# Nanobody replacements against a polyhydroxyalkanoic acid system protein

The target was a bacterial polyhydroxyalkanoic acid system protein.

Target sequence: MSMHIDFPTRLPVSEAKARLQRLGEYLQAKHGIGVAWQGDEGTIRGRYLVVAIEGTVSVREGMVTFDGKDPGLLWRSKAKEYLTHKMSKYLDPAVPIDMLPSA

Starting nanobody, numbered sequentially: EVQLLESGGGEVQPGGSLRLSCAASGFELDDYLMSWYRQAPGKQREWVSEIPILGFTKYAESVKGRFTISRDNAKNTLYLQMSSLRAEDTAVYYCAKSDRGGEPGIPDHWGQGTLVTVKP

This is the structural model for those sequences.
């Protein structure tokens, strides 16, 4: 099964990508979660406890899309909550990019 | 600078309820294991509850079913909802932050505490 989440955004693609790259650096530094970018698509791999984290994030005009492995019934809502909070913070145009956590 | 500021303590009758808050600054609360501890007069500080980054909340047996730990990530605030309070719950309650790699999550920062008094 997969977990698909869309995050609408008013940010230009280049700014949304820069913010998500900063999130990826933070996640790498903080949790050891790897994010590798090719163009406007980031590939995510990592592990938290027994939960494997695998997926992609895509940046397009008006939208950021996460497609990942469903971590299972036990973890699905917790993973979704965490991801939604980070995406909401990093894609919020009212938050200056300099104020977002980084590596 | 990491800071933890507890509030919400006070006096309550047995069977009553209180909600403790811990305002965090200097770090993202949802990226650490967060916990509540308490210290009754003349006793050692004891673990009460924890909420991991991902995973199930955990509780000391003495509070299980009566206390609920939660957090509001947008407000960067940790909570402890206490119900069915008993005289033995009287203590200073501390919010604590642990590095995610700790085993068990050994706290590296503490708040100054908030006093909960359950009148006999």

All structures and binding effects described here were computed, and however plausible, none was measured.

## L54F/R100P

This pair of replacements was predicted to diminish binding. In the starting binder, L54 in CDR2 lay against target Y48, W75 and K78, while R100 in CDR3 hydrogen-bonded to the target backbone at K30 and H31. The variant could not be placed reliably, leaving the cause unclear, and the start remained the parent sequence.

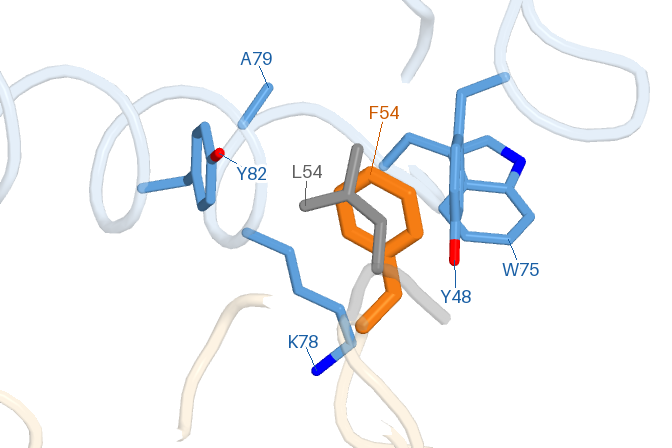
Binder L54F near target Y48, W75 and K78, with the old side chain gray, the new one orange and target residues blue. Throughout, dashed lines are the polar contacts of just the one model drawn; a bond that most other predictions lack is treated as absent in the text.

## I53W/R100S

I53W/R100S was predicted to boost binding greatly and became the parent sequence. Binder I53 had touched target Y48 and Y82. The larger tryptophan kept both, reached target H31 and I33, and hydrogen-bonded to H31. Serine gave up the arginine's contacts, so better filling by the indole ring seemed the likelier explanation, although the replacements were not separated here.

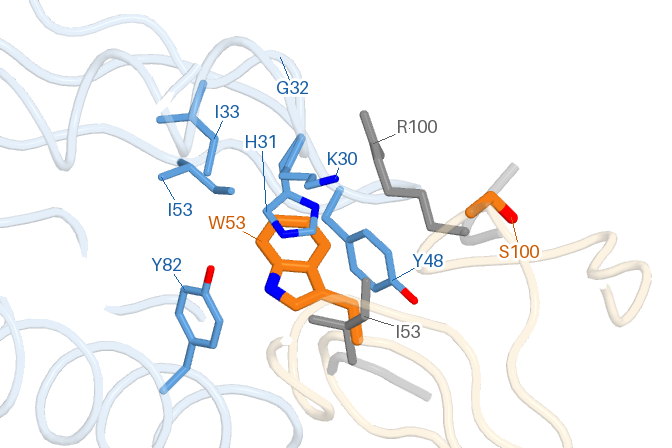
Binder I53W/R100S with target K30, H31, I33, Y48 and Y82.

## D31Q/L54Y

By the model, this design was far less likely to bind. Binder D31 in CDR1 had hydrogen-bonded to target Y26, H31 and Y82 and formed a salt bridge with K86, while binder L54 sat among aromatic rings. Neutral glutamine cannot form that bridge, and tyrosine adds bulk, but without a dependable pose neither could be blamed.

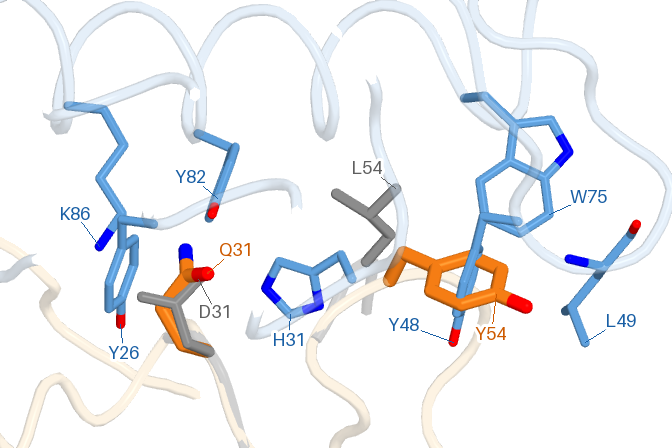
Binder D31Q/L54Y laid onto the parent's pose, near target Y26, H31, Y48, W75 and K86.

## W53T/G55D

These CDR2 replacements were predicted to be severely damaging, and no convincing complex emerged. Threonine was probably too short to span target H31, I33, Y48 and Y82 as tryptophan had. Binder G55 had made a backbone hydrogen bond to target K78, which the less flexible aspartate may have disturbed despite its complementary charge.

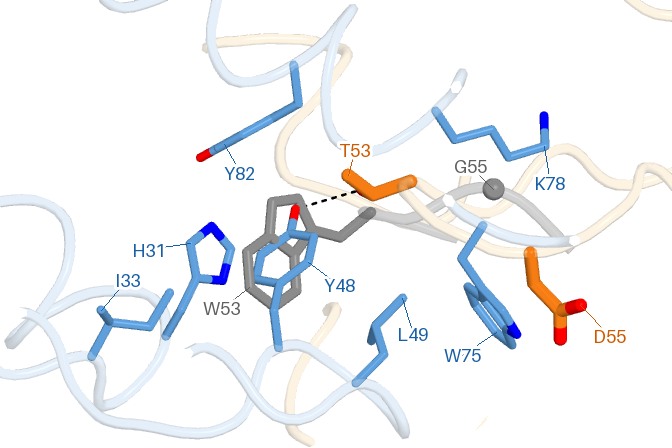
Binder W53T/G55D beside target H31, Y48, K78 and Y82.

## D31Y/W53S

Predicted binding diminished sharply with D31Y/W53S. The pair removed both the carboxylate that engaged target Y26, H31, Y82 and K86 and the large ring beside it. Either loss could have mattered, and the variant's position on the target was too uncertain to tell.

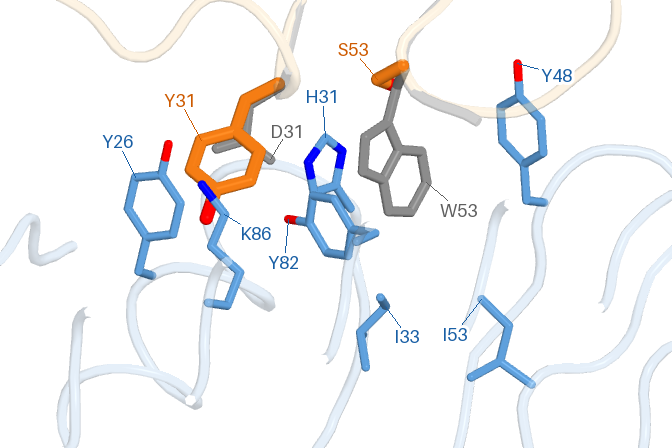
Binder D31Y/W53S overlaid on the parent's pose, with target Y26, H31, Y48, Y82 and K86.

## D30I/W53F

D30I/W53F was predicted to be tolerated, with little net change, and the parent sequence stayed. Binder I30 touched target Y82 and H85 but lacked aspartate's hydrogen bond to H85 and salt bridge to K86. Binder F53 still met target H31, Y48 and Y82, suggesting that another aromatic ring could serve. New bonds from framework R71 and N73 to target E81 may have offset the losses.

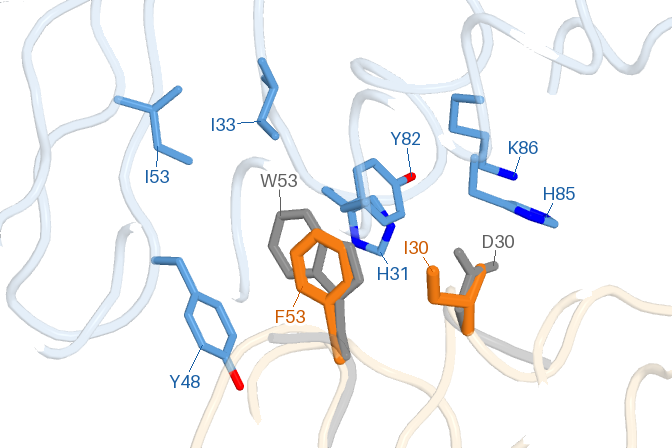
Binder D30I/W53F among target H31, Y48, Y82, H85 and K86.

## E28D/L54F

The model found this design about as likely to bind as the parent sequence, which was retained. Binder D28 kept the salt bridges to target K86 and K89. Binder F54 stayed against target Y48 and W75 and exchanged Y82 for K78 and A79, while binder W53 lost target I33. The contacts shifted without evident benefit.

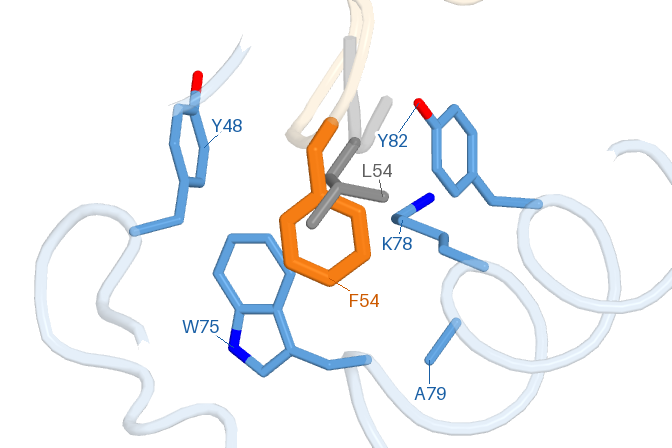
Binder L54F with target Y48, W75, K78, A79 and Y82.

## D30E/W53I

This combination was predicted to diminish binding greatly. Binder E30 preserved aspartate's bonds to target H85 and K86, whereas isoleucine at 53 reached only target Y48 and Y82. The bonds from binder E28 to target K86 and from binder G55 to target K78 also disappeared. Losing the ring was the more plausible cause, though the longer glutamate may have contributed.

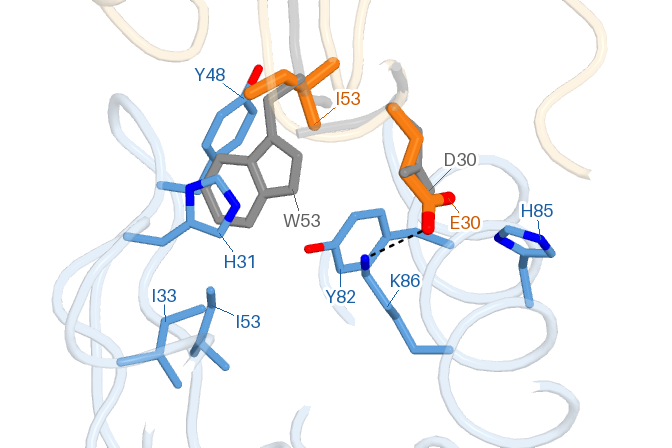
Binder D30E/W53I near target H31, I33, Y82, H85 and K86.

## W53I/L54F

With W53I/L54F, the modelled binder was much less likely to bind and had no trustworthy pose. Phenylalanine at 54 had been tolerated alongside E28D, so suspicion fell on the loss of tryptophan and its reach to target H31 and I33.

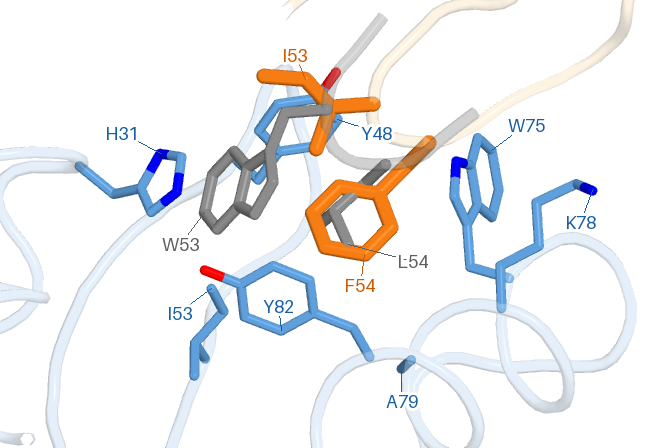
Binder W53I/L54F beside target H31, Y48, W75 and Y82.

## L54V/G55P

The prediction for L54V/G55P was heavily damaging. Binder L54 had rested on target Y48, W75 and Y82, and the backbone of binder G55 had bonded to target K78. Valine is shorter than leucine, and proline constrains the backbone, so the loop may have stopped fitting. No reliable structure was available to confirm this.

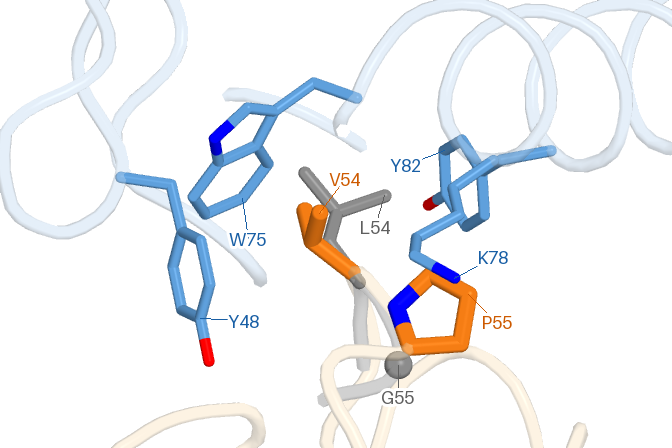
Binder L54V/G55P with target Y48, W75, K78 and Y82.

## L54W/F56L

Binding was predicted to diminish steeply with this pair. Binder F56 had covered target L74, W75 and K78, next to the patch under binder L54. Tryptophan might have crowded that patch, but the variant's placement was unresolved, so its contacts offered no explanation.

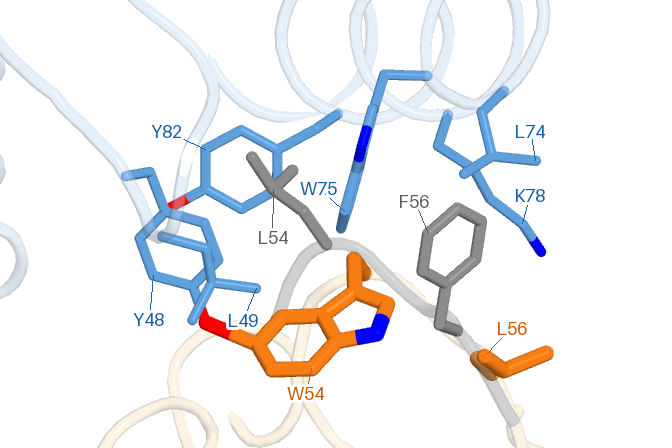
Binder L54W/F56L near target Y48, L74, W75 and K78.

## E28D/F56L

E28D/F56L was predicted to be advantageous, and both replacements entered the parent sequence. Binder D28 held the salt bridges to target K86 and K89 while trading target P101 for H85. Binder L56 touched only target L74, and binder L54 lost target Y82, so the contacts did not readily explain the gain. The result did suggest that L54W had been the trouble in the preceding design.

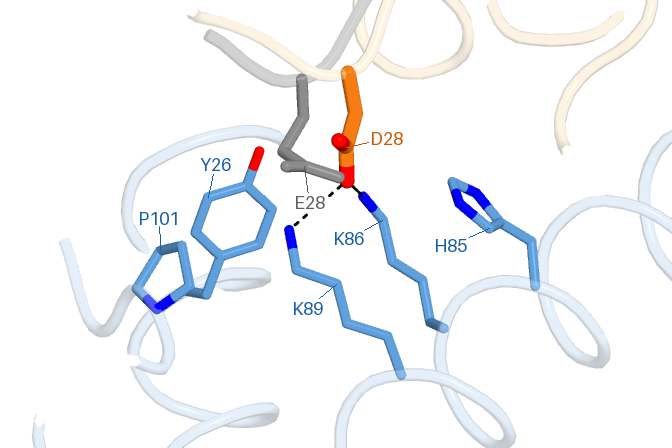
Binder E28D with target H85, K86, K89 and P101.

## Y32L/L56K

By the model, Y32L/L56K made binding far less likely. Binder Y32 had hydrogen-bonded to target K30, which leucine only grazed. Charged K56 lost the hydrophobic contact with target L74. Binder D99 gained a salt bridge to target K30, but the bonds from binder D31 to target K86 and from binder G55 to target K78 broke, suggesting a wider disturbance.

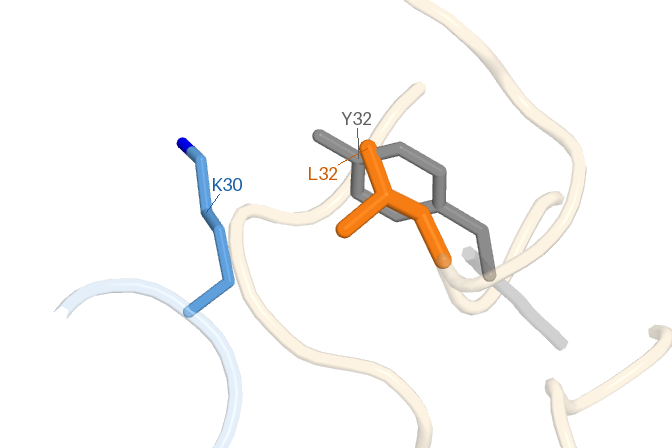
Binder Y32L beside target K30.

## W53I/L54F with D28 and L56

On the newer parent sequence, W53I/L54F was again predicted to be very damaging. This time the contacts could be read: binder I53 lost target H31 and I33, and binder G55 lost its bond to target K78. Binder F54 spread over more of the target than leucine had, but that apparently could not compensate.

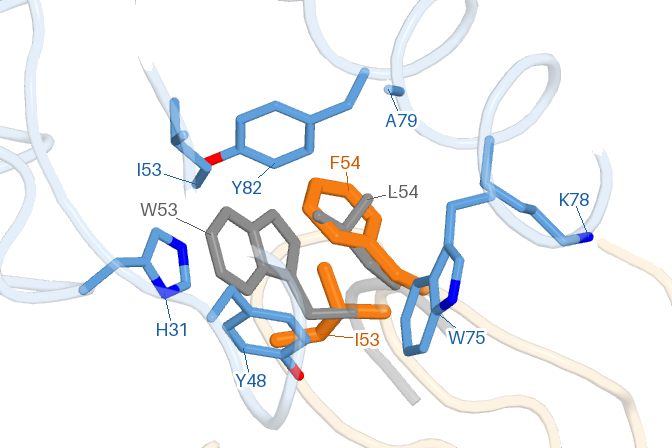
Binder W53I/L54F among target H31, Y48, W75, A79 and Y82.

## S100R/G101P

These CDR3 replacements were predicted to boost binding and were carried forward. Binder G101 had only brushed target Y48, whereas proline settled against target K30 and may have stiffened the loop. Like the serine before it, R100 made no lasting contact. That pointed toward proline, although no design isolated it.

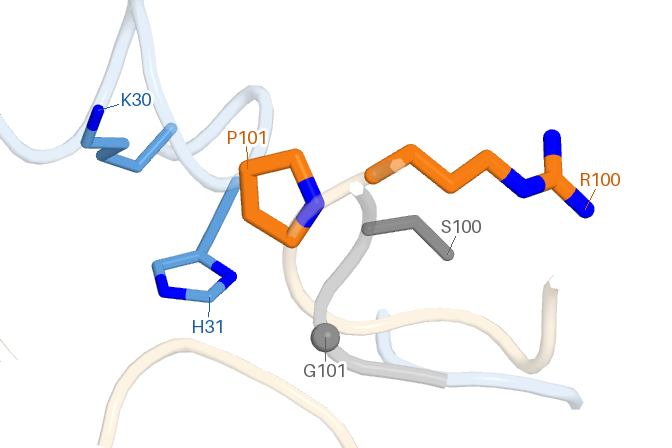
Binder S100R/G101P near target K30 and H31.

## D28V/L54Y

D28V/L54Y was predicted to diminish binding strongly, and the parent sequence stood. Valine removed the charge that had paired with target K86 and K89, while tyrosine introduced a larger, more polar group where leucine had met target Y48, K78 and A79. With no credible pose, their contributions remained unknown.

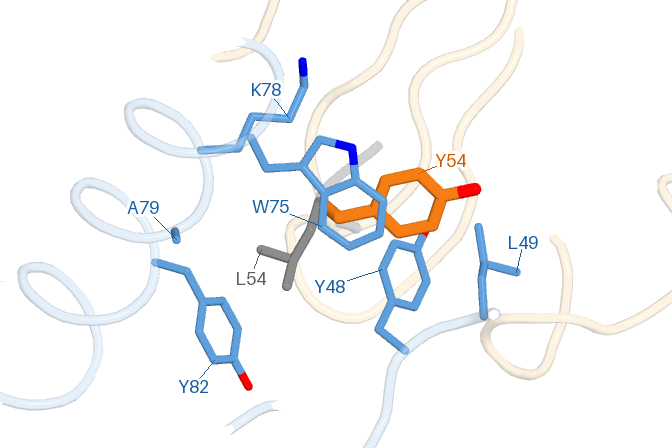
Binder L54Y laid onto the parent's pose, with target Y48, W75, K78 and A79.

## E28D/I53W/F56L/G101P

The best design carried these four net replacements, with position 100 back to arginine. By the model, it was far more likely to bind than the start, and its interface was predicted with confidence.

Final sequence: EVQLLESGGGEVQPGGSLRLSCAASGFDLDDYLMSWYRQAPGKQREWVSEIPWLGLTKYAESVKGRFTISRDNAKNTLYLQMSSLRAEDTAVYYCAKSDRPGEPGIPDHWGQGTLVTVKP

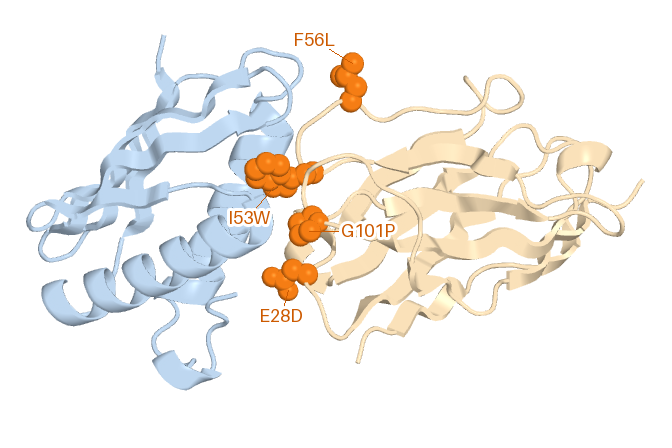
The whole final complex, with the target pale blue, the binder pale orange and side chains that differ from the start as orange spheres.

## What the predictions favored

In CDR1, the predictions favored acidic residues at binder positions 28, 30 and 31, facing the target helix bearing Y82, H85, K86 and K89. Either acid served at 28, and the charge at 30 was dispensable in one pairing. Designs that replaced D31 or Y32 fared badly, although each carried a second replacement.

In CDR2, the clearest preference was an aromatic ring at 53, bridging target H31, Y48 and Y82. Around it, the model favored leucine at 54, with phenylalanine tolerated in one setting, glycine at 55, and a hydrophobic residue at 56 against target L74. In CDR3, it favored R100 paired with P101, the proline resting on target K30.

The choices to avoid, all judged from paired replacements, were non-aromatic residues at 53, tyrosine, tryptophan or valine at 54, aspartate or proline at 55, lysine at 56, valine at 28 and proline at 100.